# Mutating an antibody Fv against a bacterial inorganic pyrophosphatase

The starting design was an antibody Fv whose heavy-chain (HC) and light-chain (LC) variable domains had no well-defined position on their target, a bacterial inorganic pyrophosphatase. All structures were modelled, and whether a mutation strengthened, weakened or preserved binding was decided by computation rather than measurement.

Target sequence: MEYNPQFWQALDQLLARSALVIDRPKGSSHPRFPEMVYPLDYGYLENTASMDGEGVDVWVGTAQPPALDGLLWVVDLPKGDVEVKLLYGCTPQERELAFQFQNRPPYLLAQLALRPVAPLEKS

Starting design: VH: QVQLKESGPGLVAPSQSLSITCTVSGFSLTGYSVHWVRQPPGKGLEWLGVIARSSGAHYNSALMSRVSISKDNSKSQVFLKMKSLQTDDTAMYYCARADYDSLPGDYAIDYWGQGTSVTVSS VL: QAVVTQESALTTSPGETVTLTCRSSTGAIPGGGRVNWVQEKPDHLFTGLIGGTSNRIPGVPARFSGSLIGDKAALTITGAQTEDEAIYFCALRYGPTWVFGGGTKLTVL

The two are predicted to dock like this:
């Protein structure tokens, strides 16, 4: 099942009006689990909030021009919540890297939702 | 060398306002949240609020009409402001860092400042 | 507003195993990393011990462990030492907000 175009357009507006802050650069280690190395730039949108009171998280890839390519739903059992992580400028390989980083059974269970690359209605 | 240091006025008259500054070093405020906690003399800890990495603030519901938390990332400073102080607001006031991360998806309140004493007296 | 309850005081001896507990007035503490433990030593020296209910903060001795036992959260000190004499607070997360327990004074004799 695909999300409607207005949903993706609303996320575009959120990204456009919010400053993107990278606080976990690619190659950096998790502060408490040094063997967990971030495969991409990871950060958040300033002045946004998710369920736990923190900002909306974003994985940032290297695709040019960068665009909102999809999102990850993450069930986070240690926190007791469900979160959305945005995929911005991510190549297919980078999306898979972000997914594998976030999908760590039994604690974190991720699900990928891709934005349509070419709307069928136009053709 | 993670450090947090609180600086406040020491003495405040009743009905006046309190401003405390938490200056941090060894980490960036864009990567961690900061909590404010107080301890009245001879009593336990009371959570006042938190400012998230994204600058959103959340407060103890019993105090939220009187408490404001803000920060300046470029100065490595977090600010606590309280209004309408009374004698029962006398306490040690602390800032503490929390490591927020979605992996393994927990919060750890790890480093604390040494605290600053605030006495509310006429 | 939730109330978080801890034992007011416990006494143990060096080498003994002691367990401190933390109870929420809202019912059983759910899984999902809602619990932090903090140590207060003289003079107002606060340090984090446990985050995420069971995750020891780096630098904390291995004798400290956190868990859920029944409806409560627990801090267990396996082989208590004289320097473990302190006040121990639990903190419970409720969404974006937190509530501290009253603290347990642990005496090691």
């Amino acid at each position: 099942m695909e999300y409607n175009p207005q949903f993706w357009q609303a996320l575009d507006q959120l990204l456009a009006r919010s400053a993107l802050v990278i606080d976990r650069p690619k190659g950096s280690s998790h502060p408490r689990f040094p063997e967990m190395v971030y495969p991409l730039d990871y950060g958040y949108l300033e002045n946004t909030a998710s369920m736990d009171g923190e900002g909306v998280d974003v994985w940032v890839g290297t695709a040019q021009p960068p665009a909102l390519d999809g999102l990850l739903w993450v069930v986070d059992l240690p926190k007791g919540d469900v979160e959305v992580k945005l995929l911005y400028g991510c190549t297919p390989q980078e999306r898979e890297l972000a997914f594998q980083f976030q999908n760590r059974p039994p604690y974190l269970l991720a699900q990928l939702a891709l934005r349509p690359v070419a709307p069928l209605e136009k053709s | 060398q993670v450090q947090l240091k609180e600086s406040g006025p020491g003495l405040v008259a009743p009905s006046q306002s309190l401003s405390i500054t938490c200056t941090v070093s060894g980490f960036s405020l864009t990567g961690y949240s900061v909590h404010w906690v107080r301890q009245p003399p001879g009593k336990g800890l009371e959570w006042l609020g938190v400012i998230a990495r994204s600058s959103g603030a959340h407060y103890n519901s019993a105090l939220m009409s009187r408490v404001s938390i803000s920060k300046d990332n470029s100065k490595s400073q977090v600010f606590l402001k309280m209004k309408s102080l009374q004698t029962d607001d006398t306490a040690m006031y602390y800032c503490a860092r929390a490591d927020y991360d979605s992996l393994p998806g927990d919060y750890a309140i790890d480093y604390w400042g040494q605290g600053t004493s605030v006495t509310v007296s006429s | 507003q939730a109330v978080v309850t801890q034992e007011s005081a416990l006494t143990t001896s060096p080498g003994e195993t002691v367990t401190l507990t933390c109870r929420s007035s809202t019912g059983a503490i759910p899984g999902g990393g809602r619990v932090n433990w903090v140590q207060e030593k003289p003079d107002h020296l606060f340090t984090g011990l446990i985050g995420g209910t069971s995750n020891r903060i780096p630098g904390v001795p291995a004798r400290f462990s956190g868990s859920l036992i029944g409806d409560k959260a627990a801090l267990t000190i396996t082989g208590a030492q004289t320097e473990d004499e302190a006040i121990y607070f639990c903190a419970l997360r409720y969404g974006p907000t937190w509530v501290f327990g009253g603290g347990t004074k642990l005496t090691v004799l």

Residues are numbered sequentially along each chain, and those without an HC or LC label belong to the target. Each design was built on the current lead, initially the starting Fv, and compared with it.

## LC G32→S

LC G32, in CDR-L1, had no contacts that could be assigned in the unsettled starting complex. With serine there, predicted binding was stronger, and this design became the current lead. LC S32 hydrogen-bonded to the backbone of the helical target residue P78 through both its main chain and its side chain. A hydroxyl on a less flexible residue may have helped anchor the loop.

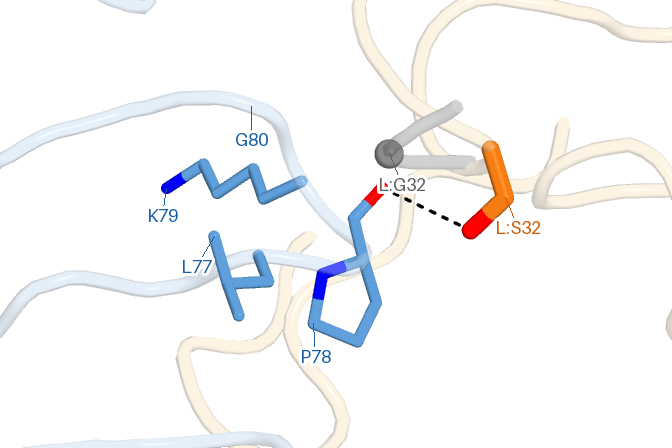
LC G32→S beside target P78 and K79, with the old residue in gray, the new one in orange and the target in blue. Throughout, dashed lines are the polar contacts of just the one model drawn; the discussion ignores those that don't recur across predictions.

## HC S54→H

HC S54, in CDR-H2, lay against target Y44 and E46 and hydrogen-bonded to the backbone of N47, T48 and G55. The histidine design was far less likely to bind, by the model, and was dropped. No reliable pose remained. An imidazole ring probably could not fit where serine had nestled against the target's main chain.

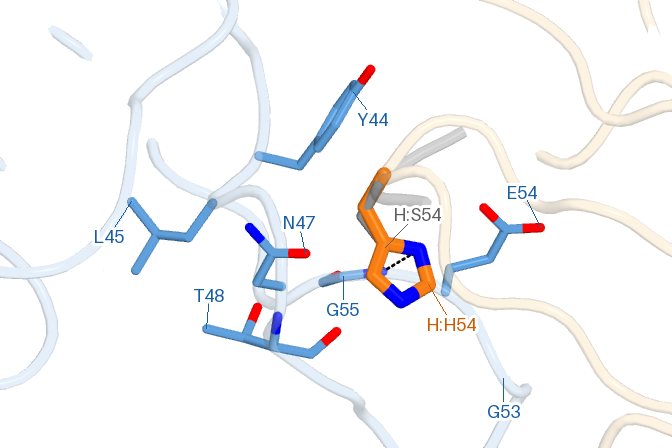
HC S54→H with target Y44, N47, T48 and G55.

## HC G105→S

HC G105, in CDR-H3, shared a main-chain hydrogen bond with target K79. Predicted binding was essentially unchanged by serine, so the current lead stood. The new residue hydrogen-bonded to D76 and rested against D76 and K79, apparently trading one polar contact for another of similar worth.

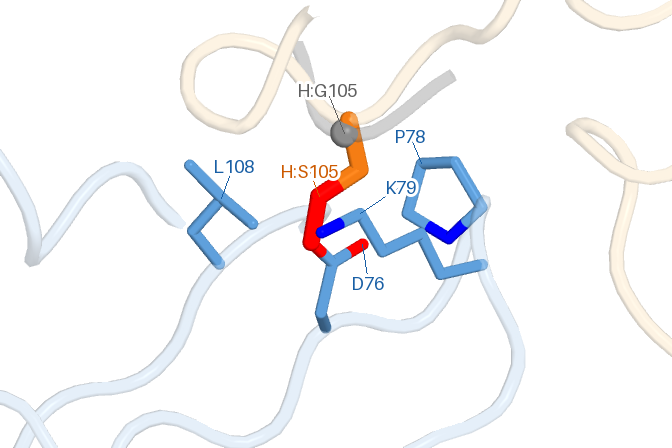
HC G105→S near target D76 and K79.

## HC S55→Y/HC D106→Q

HC S55 in CDR-H2 hydrogen-bonded to target E46, while HC D106 in CDR-H3 formed a salt bridge with R32. The double mutant was predicted to bind about as tightly as the current lead and was not adopted. The tyrosine leaned on E46, and the glutamine only grazed R32. Neither original polar contact seemed essential in this background.

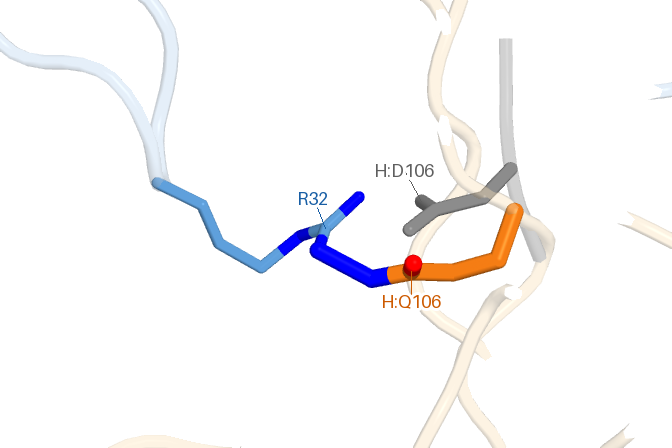
HC D106→Q beside target R32.

## HC S102→R/LC P96→G

HC S102 in CDR-H3 hydrogen-bonded to Y42 on a target strand, and LC P96 in CDR-L3 brushed the loop at M51, D52 and G53. Together the mutations weakened predicted binding, and both were discarded. The complex no longer had a dependable pose. Arginine may have been too bulky beside Y42, or glycine may have loosened CDR-L3.

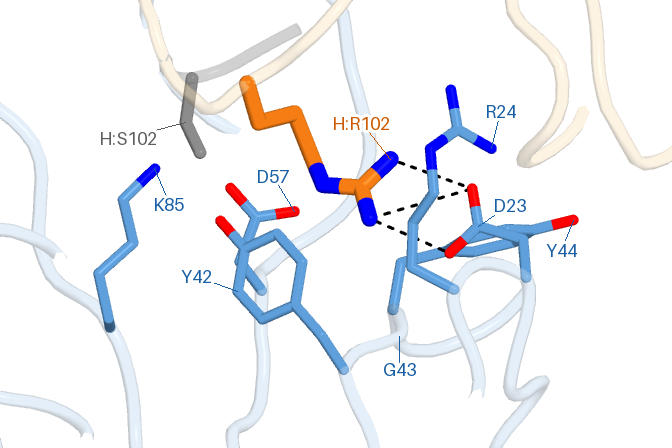
HC S102→R among target R24, Y42, D57 and K85.

## HC G56→V/HC D99→E

HC G56 in CDR-H2 made no consistent contact, whereas HC D99 in CDR-H3 formed salt bridges with target R24 and R32. This design was predicted to bind more tightly and became the current lead. Valine packed against N47 and T48, and glutamate kept the bridge to R32 alone, while HC S54 lost its bond to G55. The added packing could explain the gain, but neither mutation was tested singly.

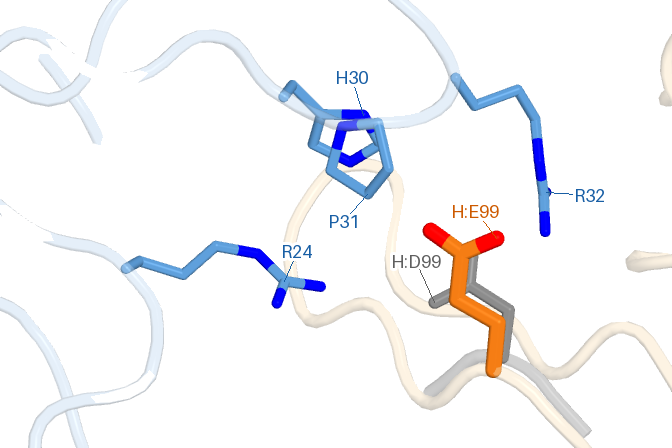
HC D99→E with target R24, P31 and R32.

## HC E99→K/HC G105→L

In the current lead, HC E99 paired with target R32, and the backbone of HC G105 hydrogen-bonded to D76. Predicted binding was much weaker with lysine and leucine, and neither was kept. Lysine found no stable partner, while leucine lay against K79 and E83. Reversing the charge opposite an arginine was a plausible cause, although leucine's bulk may also have contributed.

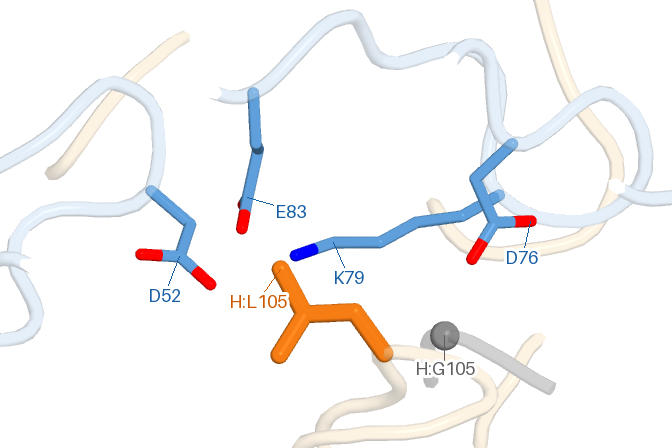
HC G105→L near target D76, K79 and E83.

## HC G105→D/HC D106→W

These mutations replaced the glycine bonded to target D76 and the aspartate paired with R32. By the model, the design was about as likely to bind as the current lead, which was retained. HC D105 gained a salt bridge with K79 but sat near the similarly charged D76, and tryptophan packed against R32. Elsewhere, HC S33 gained a hydrogen bond to E54 and LC R34 lost its bridge to D81. Gains and losses appeared to cancel.

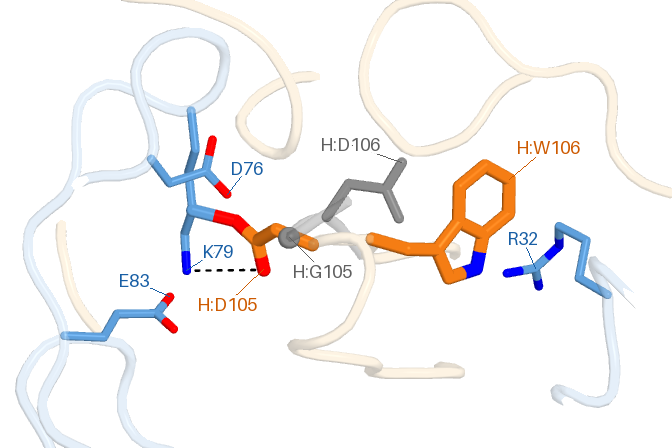
HC G105→D/HC D106→W with target R32, D76 and K79.

## HC S54→H with HC V56 and HC E99 present

In this background, HC S54 still touched target Y44 and E46 and bonded to the backbone of N47 and T48. Histidine was predicted to bind far more weakly and was set aside. The pose again became uncertain, strengthening the inference that this site had little room for a ring.

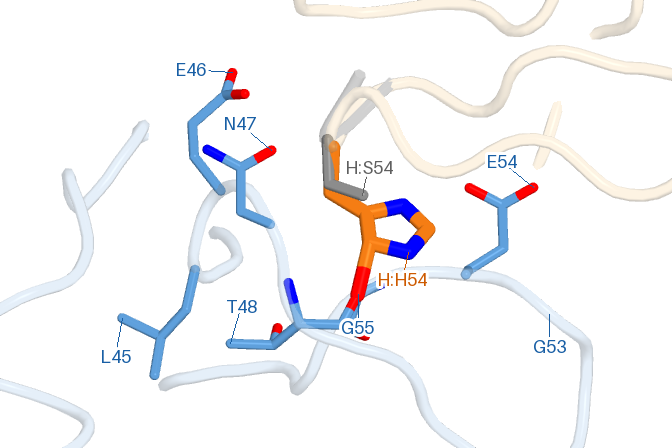
HC S54→H beside target E46, N47 and T48.

## HC S102→G/LC N55→Y

HC S102 hydrogen-bonded to target Y42, and LC N55 in CDR-L2 made only glancing contact with R32. Predicted binding was much stronger, and the pair was carried forward in a new lead. The glycine backbone hydrogen-bonded to Y42 and K85, and the tyrosine packed against R32. HC Y100 also exchanged its hydrogen bond to K79 for one to E83. Glycine may have let CDR-H3 settle closer to the strands, and aromatic rings pack well against arginine, but the two contributions could not be separated.

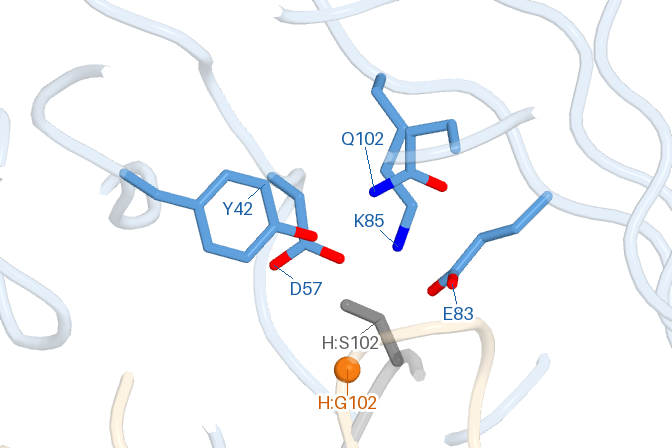
HC S102→G with target Y42, E83 and K85.

## HC L103→T/HC D106→E

HC L103 in CDR-H3 filled a largely hydrophobic patch formed by target H30, F33, M36, F101 and L108. HC D106 bridged to R32 and touched K79. The design was less likely to bind, by the model, and was not kept. Threonine made hydrogen bonds to H30 and Q102 but packed only against L108, and glutamate held R32 through its backbone without the salt bridge. Either the poorer filling or the lost ion pair could have been responsible.

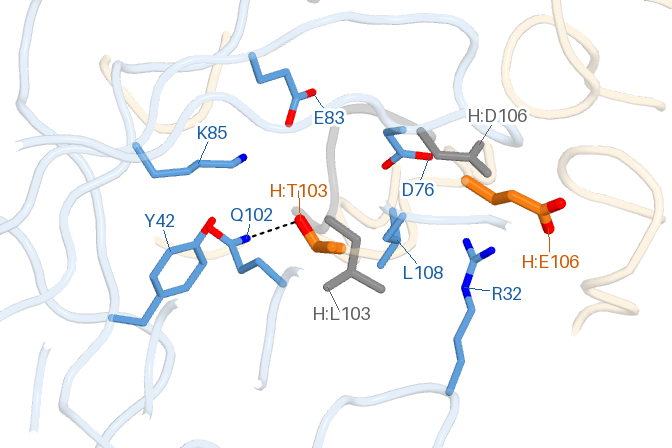
HC L103→T/HC D106→E near target R32, Q102 and L108.

## HC D106→Y

Here the aspartate that paired with target R32 and touched K79 was mutated alone. Predicted binding fell sharply, leaving the current lead in place. Tyrosine packed against R32 and hydrogen-bonded to it, while HC Y100 lost its backbone bond to R24 and HC R53 its packing on E54. Glutamine and tryptophan had been tolerated in earlier double mutants, so neither lost charge nor added bulk fully explained the result. The position may have become more demanding once HC G102 and LC Y55 were present.

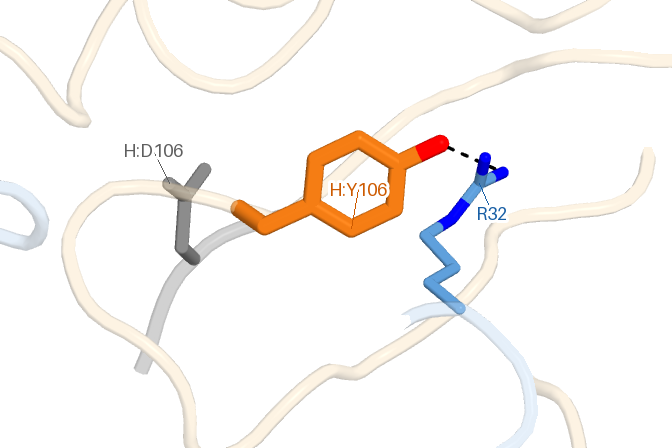
HC D106→Y beside target R32, with the old binder superposed on the new pose.

## HC L103→F

Phenylalanine replaced the leucine lying among target H30, F33, M36, F101 and L108. The mutant was predicted to bind more weakly and was discarded. The ring kept M36, F101 and L108 and reached Q102 and R104, but no longer packed against H30 or F33. HC Y100 lost its bond to E83, and HC D101 its bond to R24. The patch seemed to select for shape as well as hydrophobicity.

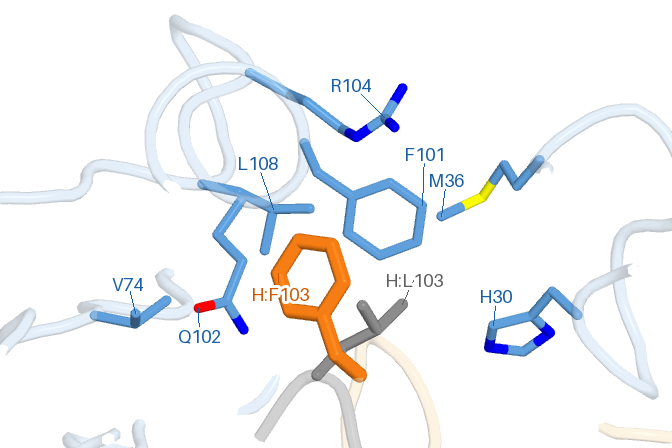
HC L103→F among target H30, M36, F101, R104 and L108.

## HC P104→E

HC P104 in CDR-H3 rested on target V74, D76, D81 and E83, with a backbone hydrogen bond to K79. Glutamate gave weaker predicted binding and was not carried forward. It touched F33 and formed a salt bridge with target R104, but lay close to the negative charge of D76. HC Y100 and HC D101 both lost backbone bonds to R24. Proline probably held the loop in shape while presenting no charge to an acidic surface.

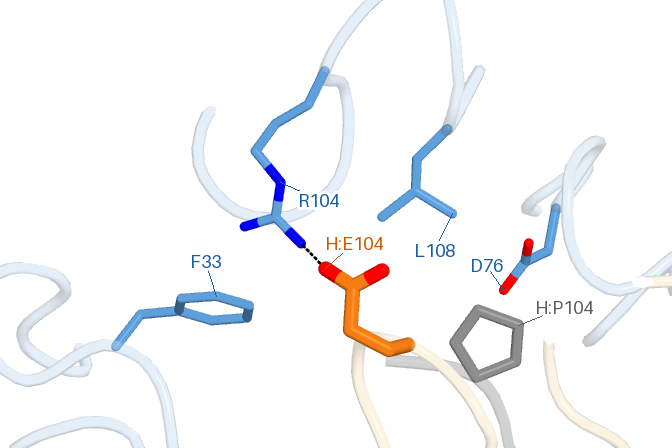
HC P104→E with target F33, D76 and R104, the old binder overlaid on the new pose.

## HC L103→F/HC P104→E

This design combined mutations of the leucine in the hydrophobic patch and the proline on the acidic strands. By the model it was less likely to bind than the current lead, and it was dropped. Phenylalanine packed against target M36, R104 and L108, while glutamate touched only F33 and made no salt bridge. Neither mutation appeared to compensate for the other.

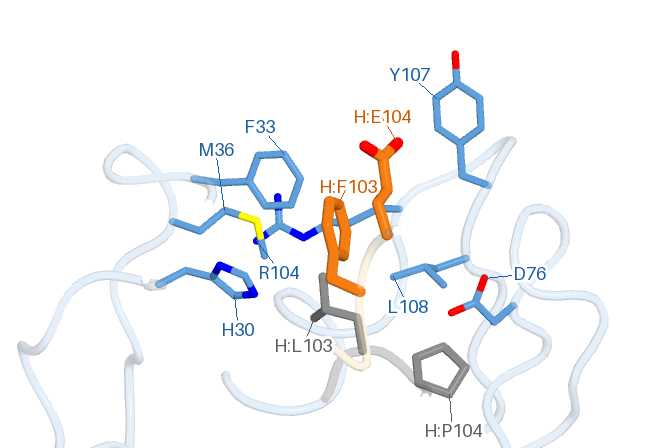
HC L103→F/HC P104→E near target F33, M36, R104 and L108.

## HC L103→F/LC R34→Y

HC L103 occupied the hydrophobic patch, and LC R34 in CDR-L1 formed a salt bridge with target D81 and hydrogen-bonded to the backbone of K79 and G80. Predicted binding was far weaker, and the current lead was kept. Phenylalanine again packed against M36, R104 and L108. Tyrosine touched K79 and bonded to G80 but could not replace the ion pair. The drop exceeded that for HC L103→F alone, suggesting that the arginine mattered.

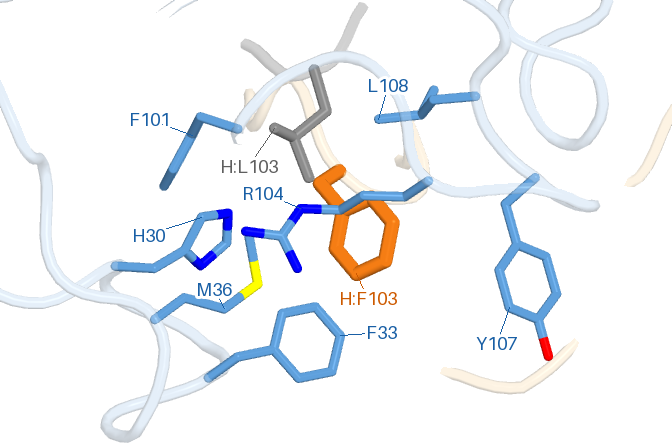
HC L103→F with target H30, M36, R104 and L108.

## The resulting Fv

The best design overall carried HC G56→V/HC D99→E/HC S102→G/LC G32→S/LC N55→Y. It had a confidently modelled interface and was predicted to bind far more tightly than the starting Fv.

Final design: VH: QVQLKESGPGLVAPSQSLSITCTVSGFSLTGYSVHWVRQPPGKGLEWLGVIARSSVAHYNSALMSRVSISKDNSKSQVFLKMKSLQTDDTAMYYCARAEYDGLPGDYAIDYWGQGTSVTVSS VL: QAVVTQESALTTSPGETVTLTCRSSTGAIPGSGRVNWVQEKPDHLFTGLIGGTSYRIPGVPARFSGSLIGDKAALTITGAQTEDEAIYFCALRYGPTWVFGGGTKLTVL

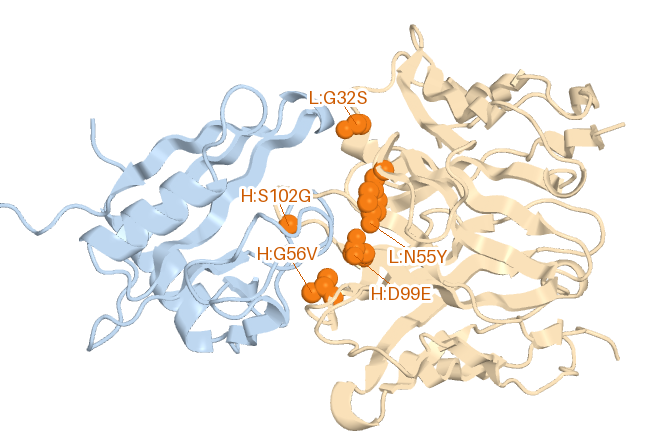
The whole final complex, with the target in pale blue, the Fv in pale orange and the side chains that differ from the start as orange spheres.

## What the predictions favored on this target

CDR-H3 carried the centre of the modelled interface. The predictions favored glycine at HC 102 against Y42 and K85, leucine at HC 103 in the patch around F33, M36 and L108, and proline at HC 104 over the acidic strands. Target R32 was best met by acidic residues at HC 99, HC 101 and HC 106, with tyrosine at LC 55, although HC 101 was never varied and the gains from HC G102, HC E99 and LC Y55 all came in paired mutations.

On the flanks, the model favored a small hydroxyl side chain at HC 54 and at LC 32, each bonding to target backbone, valine at HC 56 against N47 and T48, and arginine at LC 34 opposite D81. The unmutated HC R53 paired with D23, E54 and D57. HC 55 and HC 105 accepted some substitutions without benefit.

The clearest things to avoid were histidine at HC 54, phenylalanine at HC 103, glutamate at HC 104 and, in the final background, tyrosine at HC 106. Positive charges at HC 99 or HC 102, threonine at HC 103 and tyrosine at LC 34 were also disfavored, though only as parts of double mutants. New contacts generally brought no predicted gain when they came at the cost of the backbone hydrogen bonds that seated CDR-H3.